# A Helical Minibinder at the Surface of TsaE

The target was TsaE from Bacteroidota, a protein of tRNA threonylcarbamoyladenosine biosynthesis.

Target sequence: MRFTFQNDHWCYEAVTLADLPTLAAHILDHTEHQVNLLEAPMGSGKTTLCNALLESWGSEDRGSSPTFALIEEHYGPKGRFYHLDAYRLTSEVEAYDVGLEEYLEDECPMWIEWGEKVRSLLPYTVGVVYLAVTSSGQRNVHFYPSLSTQKIAWNYE

Starting 76-residue minibinder: QLSYSELELIQIQIKIAAHSMNAKTPEEIAAVREKILDKYGVNEEQRAELRKQVALFEAFYLASPEEQERIEREGQ

The target site comprised a strand surface around Y130 to T134, the P41 to S44 loop, and the C-terminal tail. All structures and outcomes were model predictions, from which experiments might differ. Each trial mutated the best binder so far, called the template.

## Helices 1 and 3 along the site

Trial 1 changed I to L at position 14, which lay against target E39, A40, P41 and Y130. The variant was predicted to bind about as well, and the template stayed. Leucine kept those partners, suggesting that either aliphatic shape fitted.

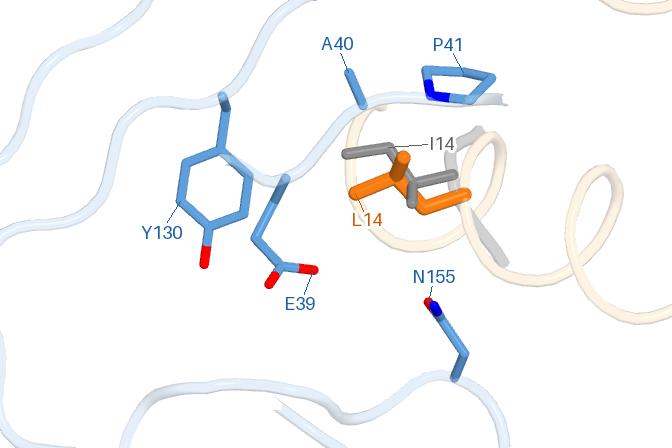
I to L at position 14 near target E39, P41 and Y130, with the old side chain gray, the new orange and target residues blue. The close-ups each come from a single predicted structure, whose polar contacts are dashed; the description keeps to bonds found in a majority of the models.

Trial 2 combined Q to W at position 13, K to R at 15 and Q to A at 76. Binder Q13 and K15 had hydrogen-bonded to the backbones of target V133 and W154, respectively, while Q76 grazed G43. Predicted binding deteriorated. Both bonds disappeared, a plausible cause, although arginine bonded to target N155 instead.

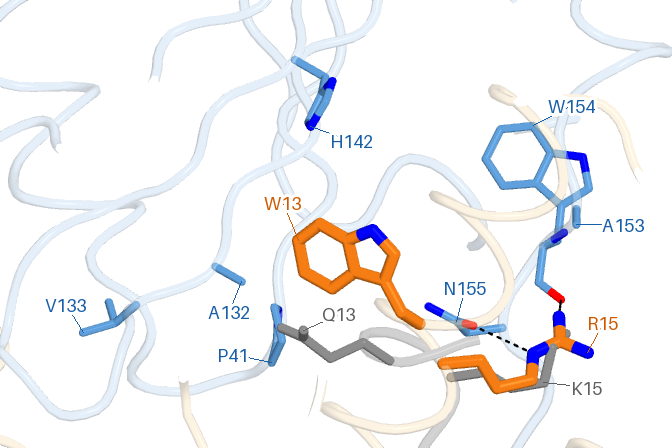
Q to W at position 13 and K to R at 15, near target V133 and W154.

Trial 3 changed F to L at position 57, F to Y at 60 and S to T at 64. In helix 3, F57 had touched target P41, S44 and V133, and F60 target M42 and G43; loop residue S64 had no steady partner. The binder ended up stronger in prediction and became the template. The partners were unchanged and did not explain the gain, and no mutation could be credited alone.

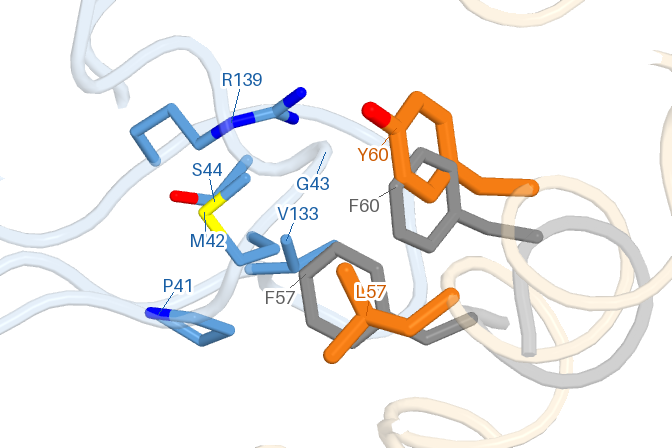
F to L at position 57 and F to Y at 60, near target P41 to S44.

Trial 4 changed E to N at position 49, Y to F at 61 and E to I at 74. Binder E49 had hydrogen-bonded to target S135 and Y61 to the target M42 backbone, while E74 brushed target L17. The variant was predicted to track the template closely and was not kept. Both bonds were lost, perhaps offset by isoleucine in helix 4 settling against a target patch including L17 and L20.

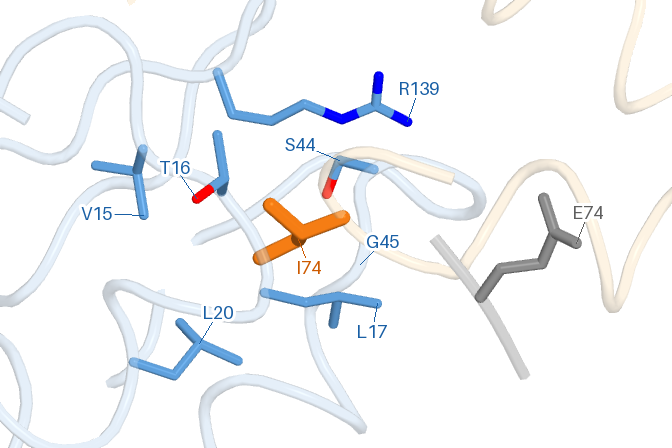
E to I at position 74 near target L17 and L20, with the old binder overlaid on the new pose.

## The end of helix 1 and the target loops

Trial 5 changed M to E at position 21, which had rested on target M42. This produced far looser predicted binding. No reliable bound arrangement emerged, so new contacts could not be read; a carboxylate probably suited this nonpolar neighbourhood poorly.

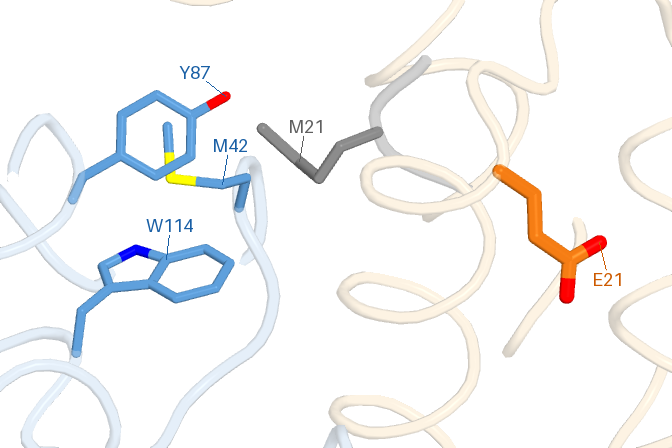
M to E at position 21, overlaid on the earlier pose near target M42, Y87 and W114.

Trial 6 concerned H to Q at position 19, where histidine lay against target Y156 and hydrogen-bonded to the N155 backbone. Modelled binding worsened. The binder sat differently, with glutamine at target P41, A132 and V133, suggesting that histidine had helped align helix 1 with the tail.

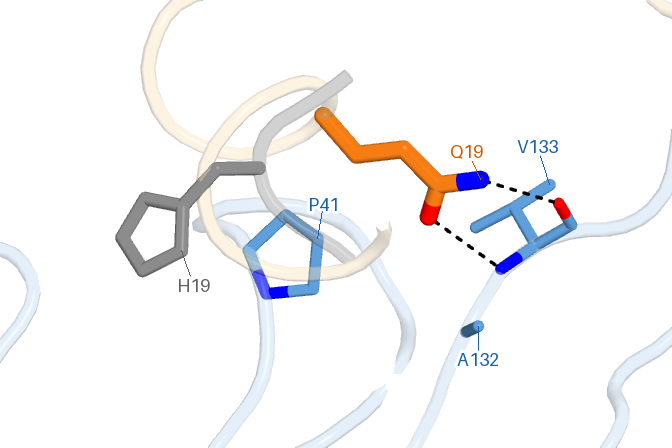
H to Q at position 19 near target P41 and V133, with the old binder overlaid on the new pose.

Trial 7 changed Q to Y at position 53, Y to L at 60 and Y to M at 61. Binder Q53 had touched target T134, and both tyrosines the loop around target M42. The variant was predicted to bind far worse. Leucine met target V133, while the other replacements made only glancing contact and the M42 backbone bond vanished. Helix 1 also lost contacts, so the disruption probably spread beyond helix 3.

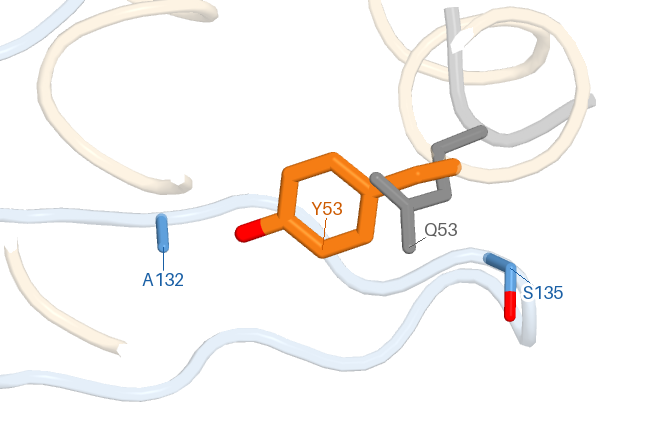
Q to Y at position 53 near target A132 and S135, with the old binder overlaid on the new pose.

## The strand edge and its surroundings

Trial 8 changed I to H at position 14, then in contact with target E39, A40 and P41. Predicted binding improved, and the variant became the template. Histidine fitted against target E39, P41 and Y130 and hydrogen-bonded to the L131 backbone. Its ring apparently supplied packing together with a polar bond unavailable to isoleucine or leucine.

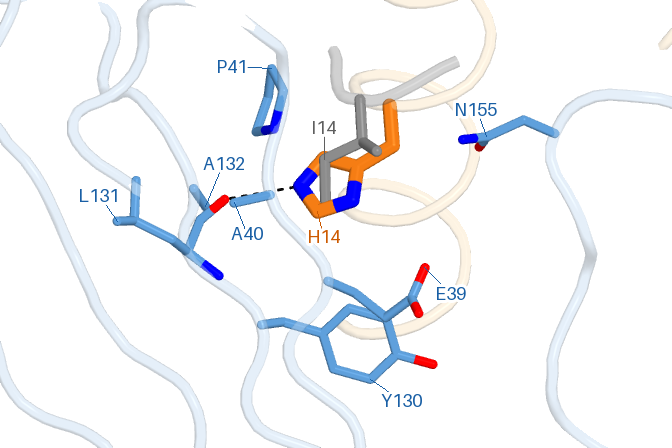
I to H at position 14 near target E39, Y130 and L131.

Trial 9 changed Q to E at position 13, M to V at 21 and Q to S at 76. Binder Q13 had bonded to the target V133 backbone, M21 had touched target W114, and Q76 had skimmed target G43 and R139. The binder ended up far weaker in prediction. It shifted, leaving every replacement in marginal contact. Glutamate's lack of an amide donor and valine's shorter reach may both have contributed.

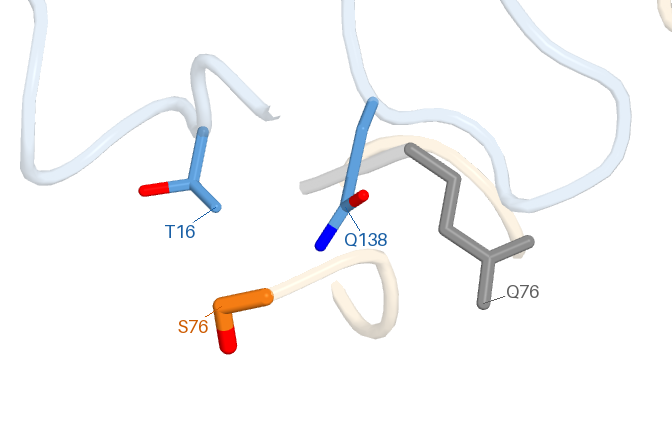
Q to S at position 76 near target T16 and Q138, with the old binder overlaid on the new pose.

Trial 10 changed Y to I at position 60, which lay on target G43. The variant was expected to match the template and was not adopted. Isoleucine scarcely reached that glycine, implying that the ring's contact mattered little here.

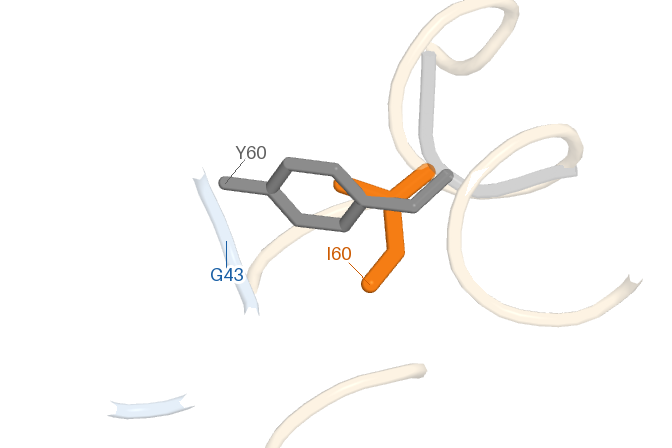
Y to I at position 60 beside target G43.

Trial 11 changed H to R at position 14, K to Q at 15 and Q to V at 53. Binder H14 and K15 had bonded to the target L131 and W154 backbones, and Q53 had touched target T134 and S135. The combination produced far looser computed binding. Arginine formed a salt bridge with target E39 and valine added contact with V133, but these apparently could not replace the lost backbone bonds.

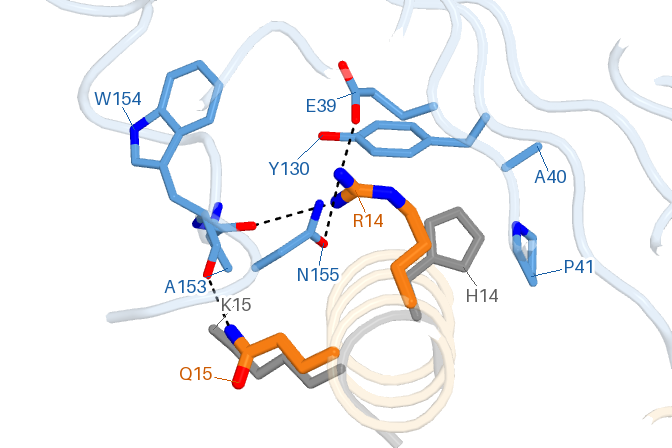
H to R at position 14 and K to Q at 15, near target E39 and W154.

Trial 12 concerned K to H at position 52, a helix 3 residue against target S135. Predicted binding held, and the template stayed. Histidine kept the contact, which seemingly did not require lysine.

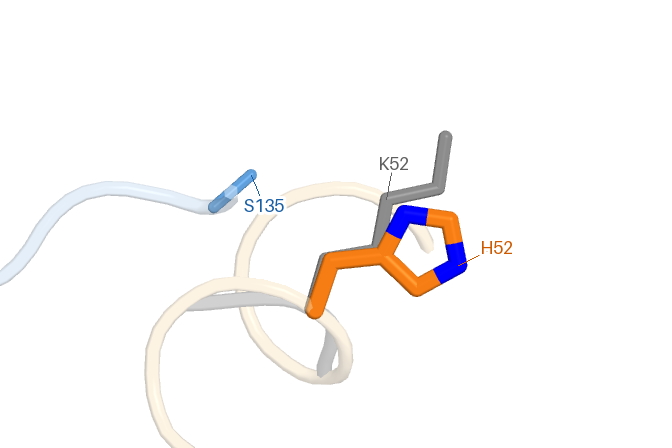
K to H at position 52 beside target S135.

## The strand face and the target tail

Trial 13 changed I to L at position 10, which sat on target Y130, A132 and H142. The variant was predicted to bind worse. Leucine lost the A132 contact, suggesting that isoleucine's branching near the backbone fitted this surface more closely.

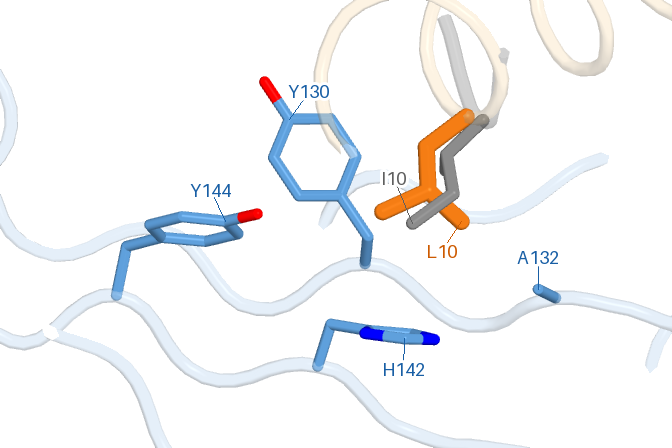
I to L at position 10 near target Y130, A132 and H142.

Trial 14 changed Q to F at position 11, Q to N at 13 and K to R at 52. Binder Q11 had hydrogen-bonded to target Y130 and the K151 backbone, and Q13 to the target V133 backbone; K52 had touched target S135. Predicted binding deteriorated sharply. Arginine kept its contact and phenylalanine lay against target Y130 and A153, but the glutamines' bonds were gone. Phenylalanine lacked the polar groups, and asparagine was probably too short.

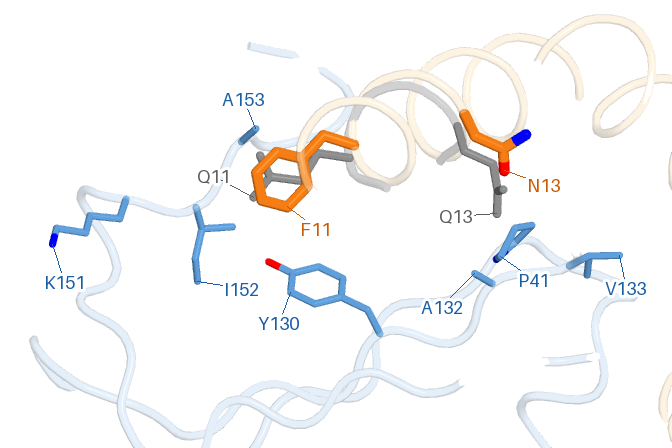
Q to F at position 11 and Q to N at 13, near target Y130, V133 and K151.

Trial 15 changed H to L at position 14, L to F at 56 and Y to F at 60. Binder H14 had bonded to the target L131 backbone, L56 had grazed target G137, and Y60 had touched target G43. The modelled binder ended up far weaker. All the replacements gained packing partners, but the binder shifted and lost hydrogen bonds at positions 11 and 14, which apparently outweighed the gains.

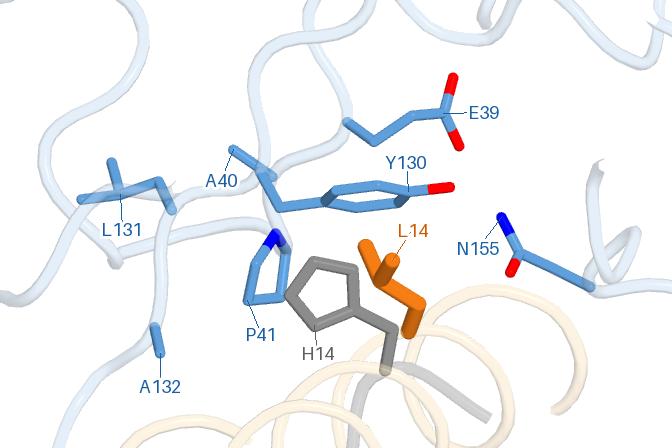
H to L at position 14 near target P41, Y130 and L131.

Trial 16 changed A to M at position 18, which nestled against target N155 and Y156. The variant was predicted to underperform the template. Methionine reached target P41 and W114, but binder E6, L7 and I10 lost strand contacts, as though the bulk had levered helix 1 away.

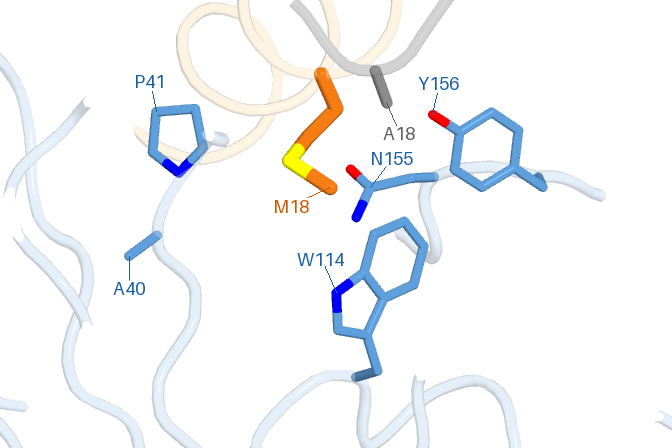
A to M at position 18 near target P41, W114 and Y156.

Trial 17 changed K to Q at position 15, where lysine bonded to the target W154 backbone and touched N155. This produced looser predicted binding. Glutamine kept both interactions, so local contacts did not explain the result, although binder Q13 lost packing against target V133. Lysine's charge or reach may have mattered.

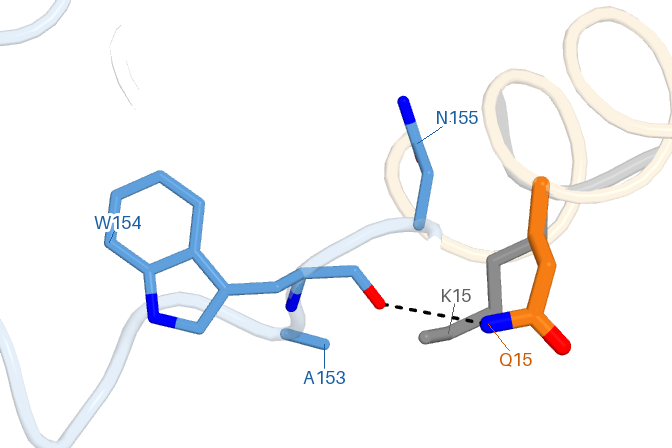
K to Q at position 15 near target W154 and N155.

Trial 18 changed E to D at position 6, Q to H at 11 and K to T at 15. Binder E6 had touched target H142, while Q11 and K15 had bonded to target Y130 and the tail backbone. The variant was predicted to bind far worse. Aspartate kept its contact, histidine bonded to the target A153 backbone instead, and threonine hardly reached N155. Rearranged bonding along the tail was a likely cause.

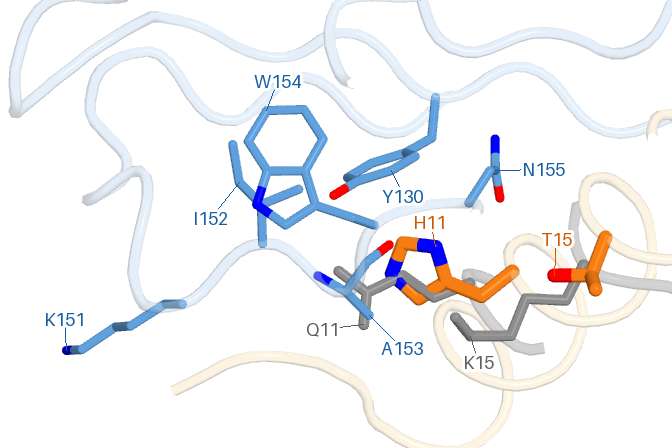
Q to H at position 11 and K to T at 15, near target Y130, A153 and N155.

## The interface as a whole

The best design came from trial 8 and was predicted to bind far better than the start. It carried I to H at position 14, F to L at 57, F to Y at 60 and S to T at 64.

Final sequence: QLSYSELELIQIQHKIAAHSMNAKTPEEIAAVREKILDKYGVNEEQRAELRKQVALLEAYYLATPEEQERIEREGQ

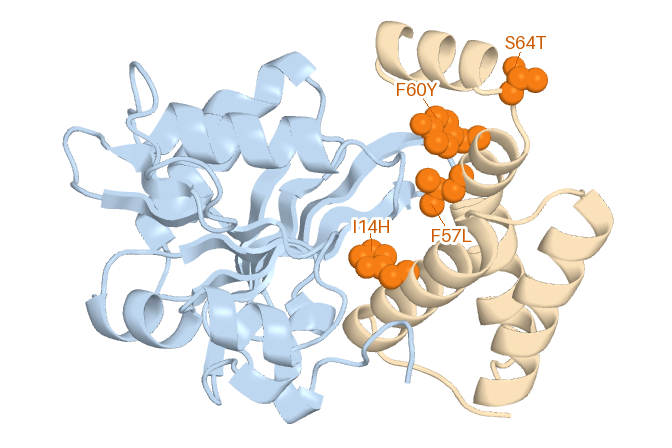
The final complex, with the target pale blue, the binder pale orange and side chains differing from the start as orange spheres.

The predictions favored a helix 1 that combined close packing with hydrogen bonds to the target backbone. Single mutations supported isoleucine at binder position 10 on the strand face, histidine at 14 by the strand edge, and lysine at 15, a small alanine at 18 and histidine at 19 along the tail. Nonpolar methionine was strongly preferred to glutamate at 21. Glutamines at 11 and 13 also appeared valuable as hydrogen-bonding partners, though they were changed only in combinations.

On helix 3, the favored design placed L57, Y60 and Y61 against the target loop, with the benefit at 57, 60 and 64 established only jointly. Positions 52 and 60 tolerated histidine and isoleucine, respectively. The predictions argued against bulk at 18, negative charge at 21, and trading helix 1's hydrogen bonds to the target backbone for extra packing or a salt bridge.